Researcher: The target is an (S)-ureidoglycine aminohydrolase cupin domain-containing protein from Vigna: MSNVIEKLGLKIIRNPPEEMLTELGVRQWTRWSCPPKSFHWIYGFKETCYILEGKVKITIKNESVEIVAGDLVVFPKGMSCTWDILVAVDKHFSYA

The starting nanobody, numbered sequentially along its chain, is: QVQLVESGGGLVQAGGSLRLSCAASGSKLRFPLSGWYRQAPGKERELVAAIFTNGRTEYADSVKGRFTISRDNAKNTVYLQMNSLKPEDTAVYYCNFERTGTDPDDDDPGQYWGKGTPVTVSS

This is the structural model for those sequences.
Amino acid sequence: MSNVIEKLGLKIIRNPPEEMLTELGVRQWTRWSCPPKSFHWIYGFKETCYILEGKVKITIKNESVEIVAGDLVVFPKGMSCTWDILVAVDKHFSYA
Amino acid sequence: QVQLVESGGGLVQAGGSLRLSCAASGSKLRFPLSGWYRQAPGKERELVAAIFTNGRTEYADSVKGRFTISRDNAKNTVYLQMNSLKPEDTAVYYCNFERTGTDPDDDDPGQYWGKGTPVTVSS
């Protein structure tokens, strides 16, 4: 069963089927990696990313949601948030 | 330590041109994505133009046909040629470089921002 969460303007699809990842072309997207740290991010583009490894707390206006390995996440254009990387992240991403 | 050095802003008459530049100094790190954002008083910061290392470009609709982004990968420098300027283009312009952690020499991924360079277009 797919587990879809819409929270704080994020769309999170937990453990999407491989067929979805293949159809989107996720594994051909740009790779991004980051050790544990905290930073602010401004999304000039909508970003879709697939978390290969890691655990991140995303904070928007004092509310938070956690994203983890196996999540396909959509950050809307114009979003401003804080990333708190708790476990080192490895992901694919694309600007749509 | 990576520093972003901006230049080219200022006051210009409507219809005029400006060329902004932004260089990442003190590093040979590659920046797969770079661009320019702007923020007018009372407005949200918005993307103006972006360029990828493969040459793909993106523009805000309001600047298409008037602005051209380019980059010199060897110098880690991004340029914004702004032609046919309008009073509505008045804003603080910020350069932006993004790094990924997948390059062996890239151990500090993130968004890097200049301090901003003001552009004023008078009528």

Modeller: All the structures and outcomes here are model predictions, and none has been checked by experiment.

Researcher: What do the CDR3 mutations G101D and D108Y do in the first trial?

Modeller: They leave the score about level, so the starting design remains the running best. Tyr108 trades the aspartate's salt bridge to target Lys37 for a backbone hydrogen bond there and contact with target Cys34. Asp101 finds no lasting partner. Other contacts come and go, and the exchanges may simply cancel.

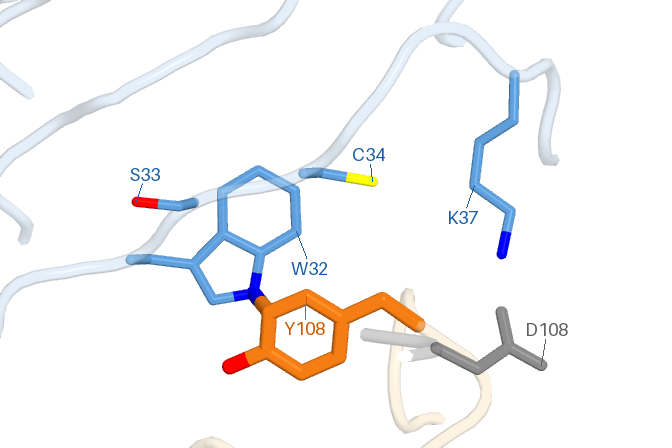
D108Y near target Trp32, Ser33, Cys34 and Lys37, with the old side chain gray, the new one orange and target residues blue. Dashes in these pictures mark polar contacts in a single prediction; the text counts only contacts that most of the models share.

Researcher: What about Q111N, also in CDR3?

Modeller: That is expected to be a much weaker binder. Gln111 lies against target Trp41 and hydrogen-bonds to the backbone of target Ile42, whereas the variant cannot be placed reliably. Asparagine is one carbon shorter, and this design may depend on the longer reach.

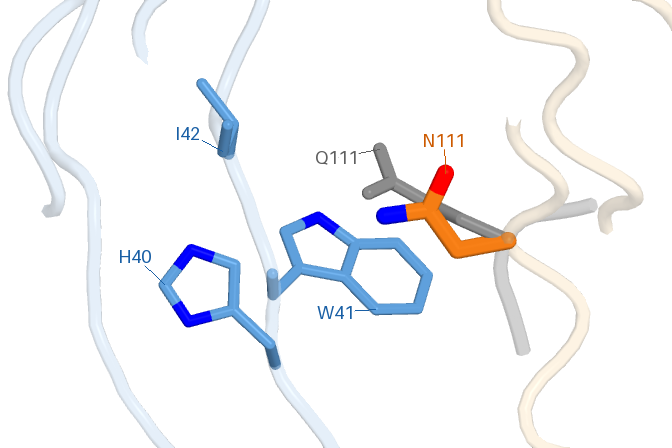
Q111N beside target His40, Trp41 and Ile42.

Researcher: And Q111E?

Modeller: By the model, it is far less likely to bind, again with no dependable placement. Glutamate keeps the length but adds a negative charge and cannot donate a hydrogen bond, which may suit the target's Ile42 backbone poorly. Gln111 stays.

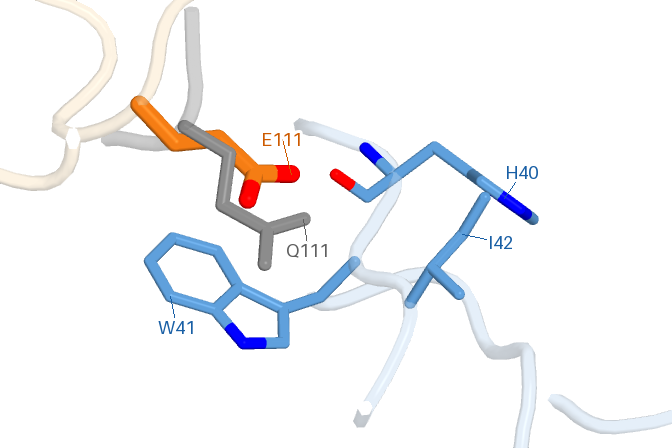
Q111E overlaid on the earlier pose, beside target His40, Trp41 and Ile42.

Researcher: How do L33P in CDR1, R56A in CDR2, and T100S and P109Y in CDR3 fare together?

Modeller: The set is computed to be highly unfavorable and is dropped. In the running best, Leu33 meets target Tyr95, which Arg56 only grazes, Thr100 meets target Trp32 and Phe93, and Pro109 rests on that same tryptophan. Disturbing so much aromatic contact could explain why no clear complex emerges, but no single mutation can be blamed.

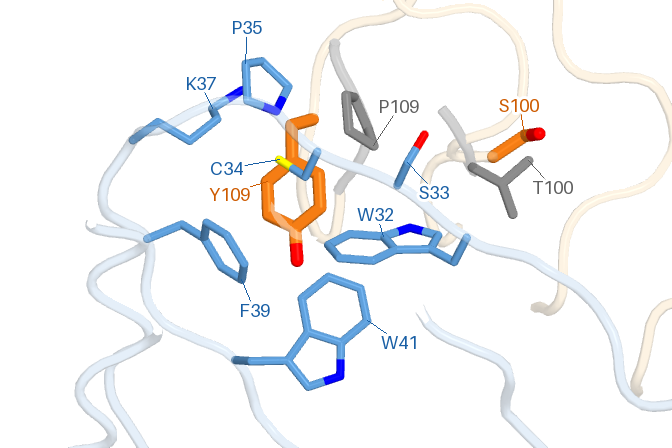
P109Y and T100S with target Trp32, Pro35, Phe39 and Trp41.

Researcher: What happens with A50F in CDR2 and P109V in CDR3?

Modeller: The pair is far inferior by the score, and its binding geometry is uncertain. Binder Ala50 sits against target Phe45, where a ring might not fit. Valine, meanwhile, would relax the backbone where Pro109 meets target Trp32. Either could be responsible, and neither is kept.

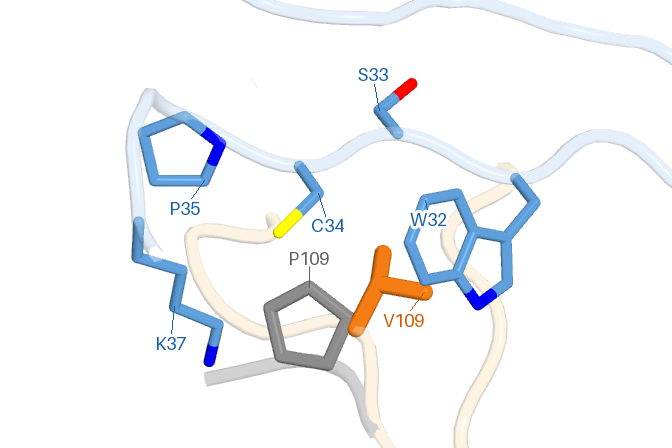
P109V overlaid on the earlier pose, near target Trp32, Cys34 and Pro35.

Researcher: What does T102Y do in CDR3?

Modeller: It is expected to make a stronger binder and becomes the running best. Thr102 touches target Arg31 and Trp32, while the tyrosine lies along target Cys34, Pro35 and Lys37. Aromatic rings often stack well against proline and the hydrocarbon stem of lysine, which may explain the gain. Binder Leu47, Ala50 and Glu58 also pick up contacts, suggesting a wider adjustment of the fit.

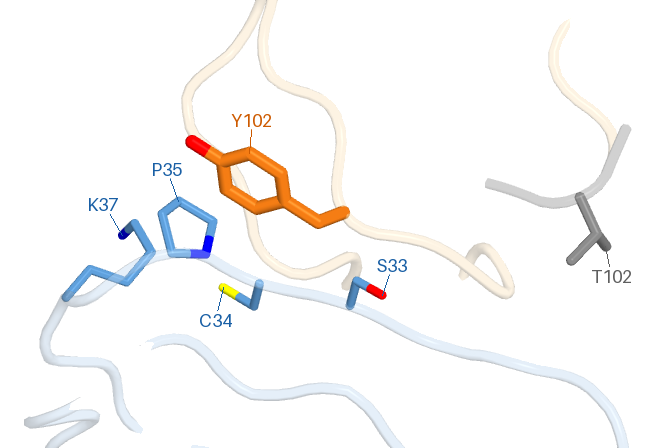
T102Y, with the old binder overlaid on the new pose, by target Cys34, Pro35 and Lys37.

Researcher: And L33F in CDR1 with E98I, Y102T and P109R in CDR3?

Modeller: That variant is much less likely to bind, by the model, which finds no convincing arrangement for it. It gives up Tyr102 and the hydrogen bond from binder Glu98 to target Tyr95. It also puts a charge where Pro109 now meets target Phe39 and Trp41, and enlarges Leu33 beside target Phe45 and Tyr95. The causes cannot be separated.

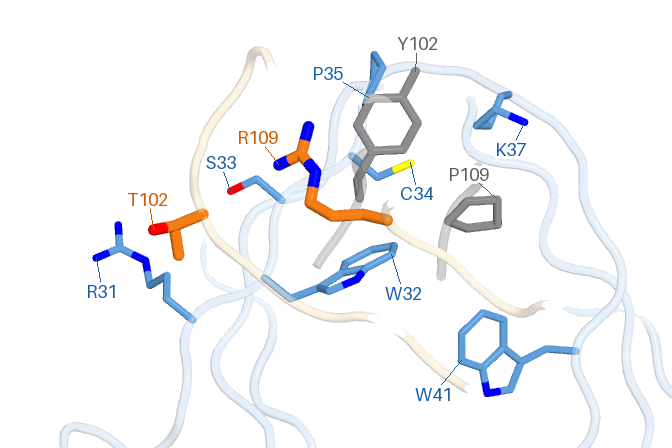
Y102T and P109R overlaid on the earlier pose, near target Trp32, Pro35, Lys37 and Trp41.

Researcher: What comes of I51F in CDR2 and G101W in CDR3?

Modeller: The pair is computed to be roughly neutral and is not carried forward. Phe51 loses the isoleucine's faint contact with target Phe45, and Trp101 only brushes target Trp32, as glycine does. Other contacts reshuffle around target Gly44, but the added bulk apparently finds little to engage.

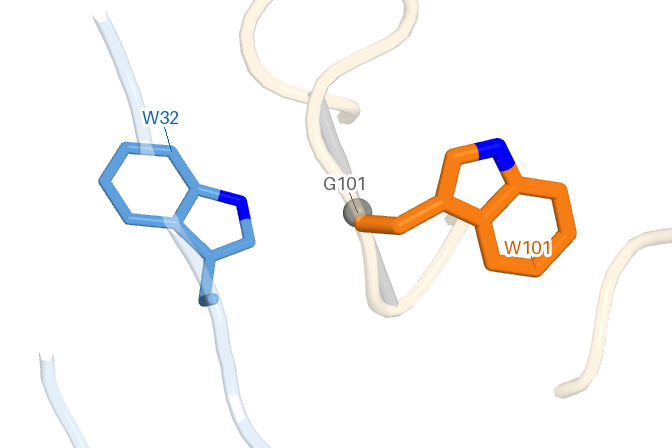
G101W next to target Trp32.

Researcher: How about L33P in CDR1, I51V and R56N in CDR2, and E98K in CDR3?

Modeller: The expectation is a far weaker binder, with no trustworthy structure for the complex. Binder Leu33, Arg56 and Glu98 all engage target Tyr95 in the running best, while Ile51 is peripheral. Changing those partners together, including a charge reversal beside target Trp41, plausibly undoes that patch.

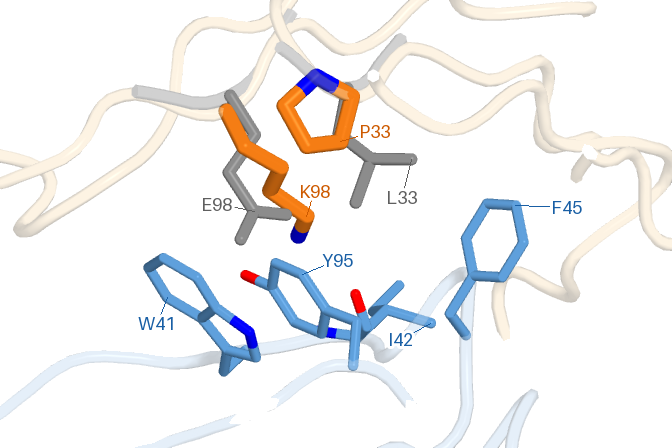
E98K and L33P overlaid on the earlier pose, with target Trp41, Phe45 and Tyr95.

Researcher: What about P32L in CDR1, F52L and E58S in CDR2, and P104V in CDR3?

Modeller: This set is superior by the score, and the whole of it enters the running best. Leu32 reaches target Phe93 and Tyr95, where proline has no regular contact. Leu52 keeps target Phe45 but lets go of Tyr95. Ser58 exchanges the glutamate's salt bridge to target Lys77 for a hydrogen bond to the backbone of target Gly44. Position 104 stays clear of the target. The added nonpolar contact and the close polar fit could both help, though neither is isolated.

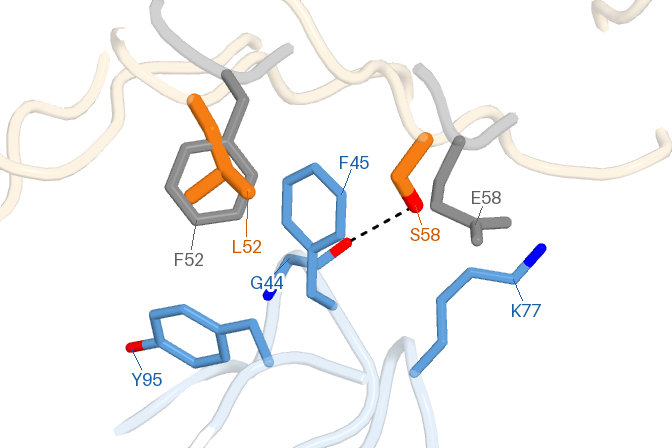
E58S and F52L with target Gly44, Phe45, Lys77 and Tyr95.

Researcher: And D108N with Q111N in CDR3?

Modeller: Together they make the design more likely to bind, by the model, and both join the running best. Position 108 has no stable target contact before or after. Asn111 stays against target Trp41 without the glutamine's hydrogen bond to target Ile42. Elsewhere, binder Pro109 gains a backbone hydrogen bond to target Trp32 and contact with Trp41, and binder Thr100 reaches target Thr30.

Researcher: Why would Q111N behave differently from before?

Modeller: Its surroundings differ, through both D108N and the mutations kept since. CDR3 may now settle in a way that no longer needs the glutamine's reach, though the contacts cannot establish this.

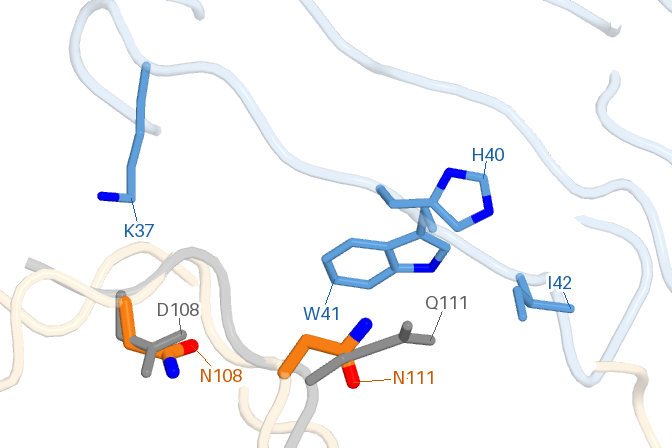
Q111N and D108N near target Lys37, Trp41 and Ile42.

Researcher: What does R56K do in CDR2?

Modeller: Predicted binding strength is essentially unchanged, and Arg56 stays. Lysine keeps the contact with target Phe45 but lacks the arginine's hydrogen bonds to the backbone of target Tyr95 and Ala96. Those bonds therefore seem to add little, and a long, positive side chain may be enough.

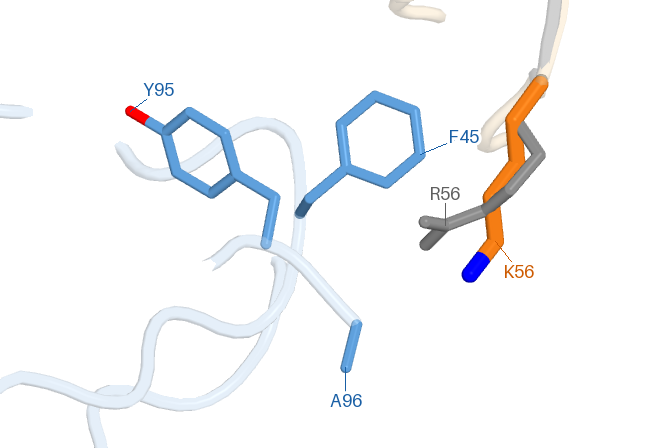
R56K beside target Phe45, Tyr95 and Ala96.

Researcher: And D107Y in CDR3?

Modeller: It is computed to be strongly unfavorable. Asp107 holds target Lys37 through a salt bridge and a backbone hydrogen bond, whereas tyrosine makes no lasting contact. Binder Thr100 also leaves target Thr30, and Tyr102 leaves target Cys34. The aspartate probably anchors the loop, so it remains.

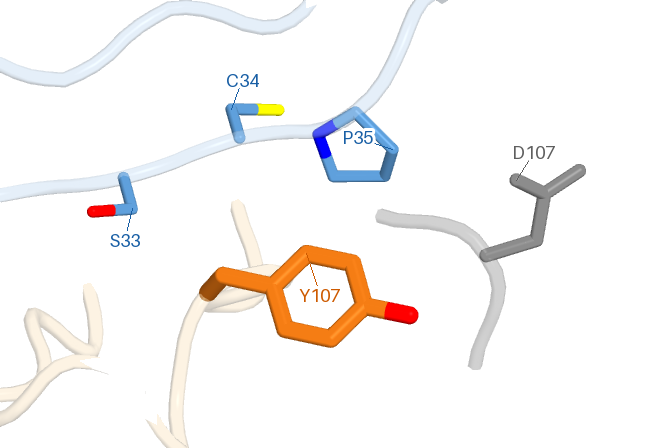
D107Y, with the old binder overlaid on the new pose, near target Ser33, Cys34 and Pro35.

Researcher: How do T53S in CDR2 and D103Y in CDR3 turn out?

Modeller: They are inferior by the score and are set aside. Neither original residue has a regular target contact, and of the replacements only Tyr103 skims target Ser33. Yet binder Tyr102 shifts from target Cys34 toward Arg31, and binder Glu98 loses target Trp41. An indirect change in loop shape seems plausible.

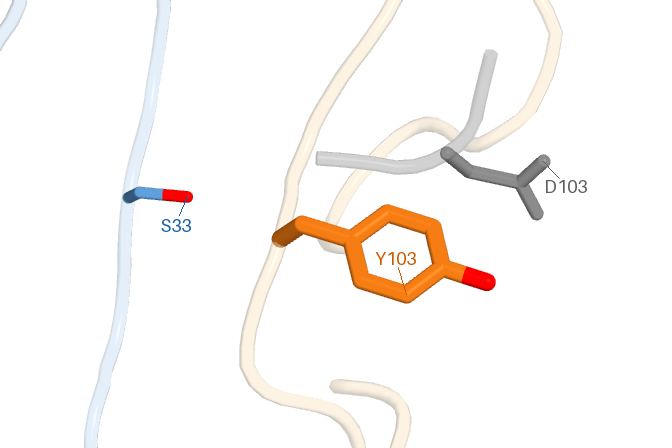
D103Y, with the old binder overlaid on the new pose, beside target Ser33.

Researcher: What about D105T and G110P, both in CDR3?

Modeller: A weaker binder is expected. Position 105 stays off the target. Gly110 only grazes target Trp41, while Pro110 presses against target Trp32, Phe39 and Trp41. However, binder Asp107 loses its bonds to target Lys37, and Thr100 loses target Thr30, which may outweigh the new contact.

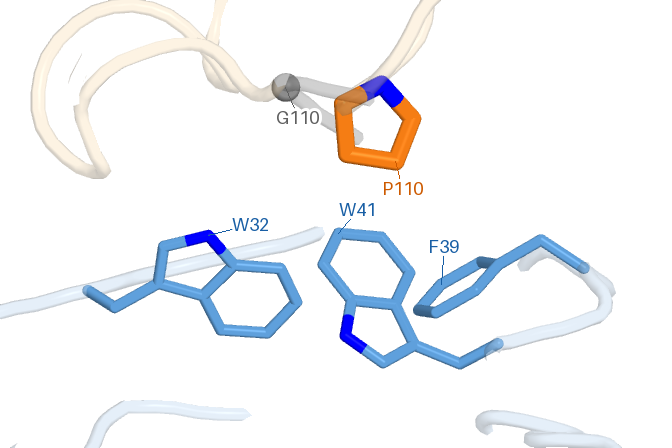
G110P with target Trp32, Phe39 and Trp41.

Researcher: And A50F, I51A and R56Q in CDR2, with D107Y in CDR3?

Modeller: By the model, this combination is far less likely to bind, and its placement is unresolved. D107Y is very costly alone and could be explanation enough. Phe50 might also crowd target Gly44 and Phe45, where the alanine fits closely. The effects of trimming Ile51 and replacing Arg56, both near target Phe45, are masked.

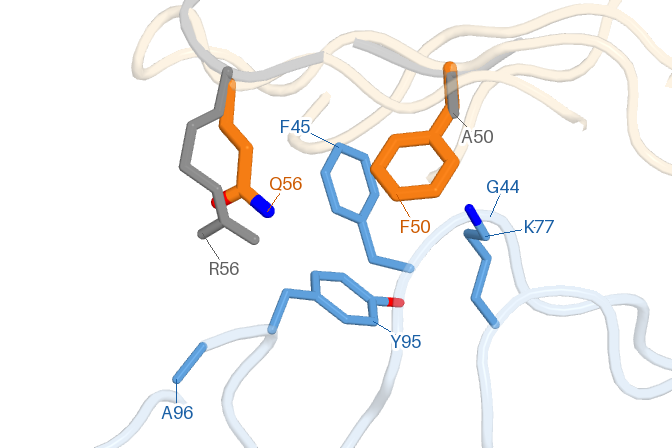
A50F and R56Q overlaid on the earlier pose, with target Gly44, Phe45 and Tyr95.

Researcher: What does G110P do by itself?

Modeller: It is computed to be unfavorable, so D105T is not needed to explain the earlier decline. Proline contacts target Phe39 and Trp41, but binder Asp107 again releases target Lys37, even though binder Asn108 gains a backbone bond to it. Glycine probably allows a loop shape that rigid proline prevents, and it stays.

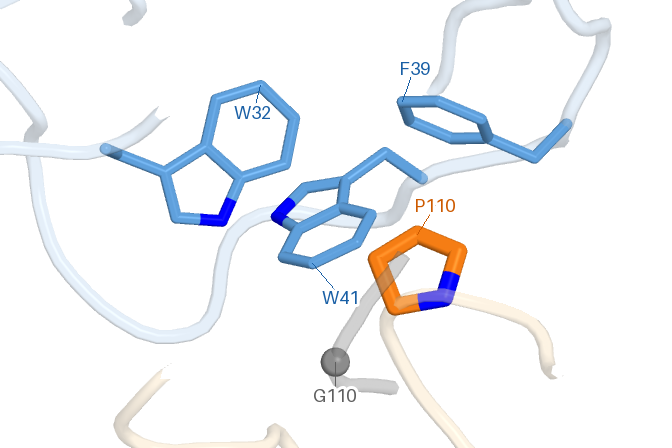
G110P beside target Trp32, Phe39 and Trp41.

Researcher: What happens with S58T and Y59H in CDR2, plus Y102E and P109F in CDR3?

Modeller: The result is far inferior by the score. Thr58 touches target Gly44 without the serine's hydrogen bond, and His59 loses the tyrosine's backbone bond to target Lys77. Glu102 abandons target Ser33, Cys34 and Pro35. Phe109 keeps the backbone bond to target Trp32 but swaps Lys37, Phe39 and Trp41 for Cys34. These losses probably add up.

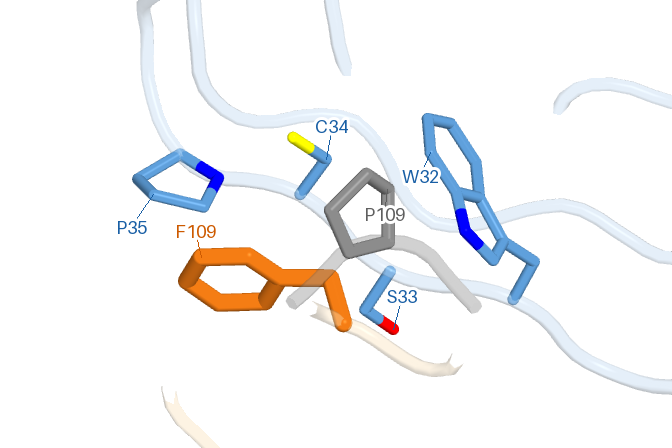
P109F, with the old binder overlaid on the new pose, near target Trp32, Cys34 and Pro35.

Researcher: Which design is best overall?

Modeller: The one carrying P32L, F52L, E58S, T102Y, P104V, D108N and Q111N. It is expected to be a much stronger binder than the start, and its interface is predicted with confidence.

Its sequence is: QVQLVESGGGLVQAGGSLRLSCAASGSKLRFLLSGWYRQAPGKERELVAAILTNGRTSYADSVKGRFTISRDNAKNTVYLQMNSLKPEDTAVYYCNFERTGYDVDDDNPGNYWGKGTPVTVSS

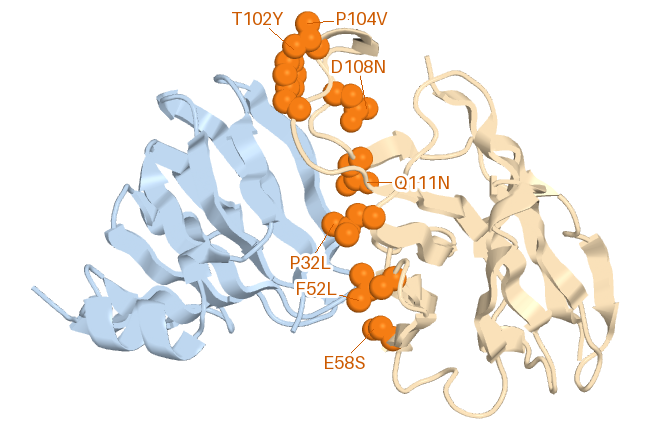
The whole final complex, with the target pale blue, the binder pale orange and side chains that differ from the start as orange spheres.

Researcher: So what does this target want from a binder?

Modeller: The predictions favor nonpolar cover for its aromatic residues, secured by well-placed polar bonds. Around target Phe45, Phe93 and Tyr95, that means leucines at binder positions 32, 33 and 52, a small Ala50, a long, positive side chain at 56, and Glu98 hydrogen-bonding to Tyr95. Binder Ser58 bonds to the backbone of target Gly44. Many of these preferences rest on grouped mutations and are tentative.

The clearest evidence is in CDR3: an aromatic residue at 102 against target Cys34 and Pro35, an acidic one at 107 for target Lys37, and a flexible glycine at 110. Binder Pro109 fits against target Phe39 and Trp41, and 111 suits a neutral amide whose preferred length depends on context. The predictions argue against stiffening position 110, adding bulk that finds no partner, replacing the partners of target Tyr95 together, or gaining contact at the expense of the salt bridge between binder Asp107 and target Lys37.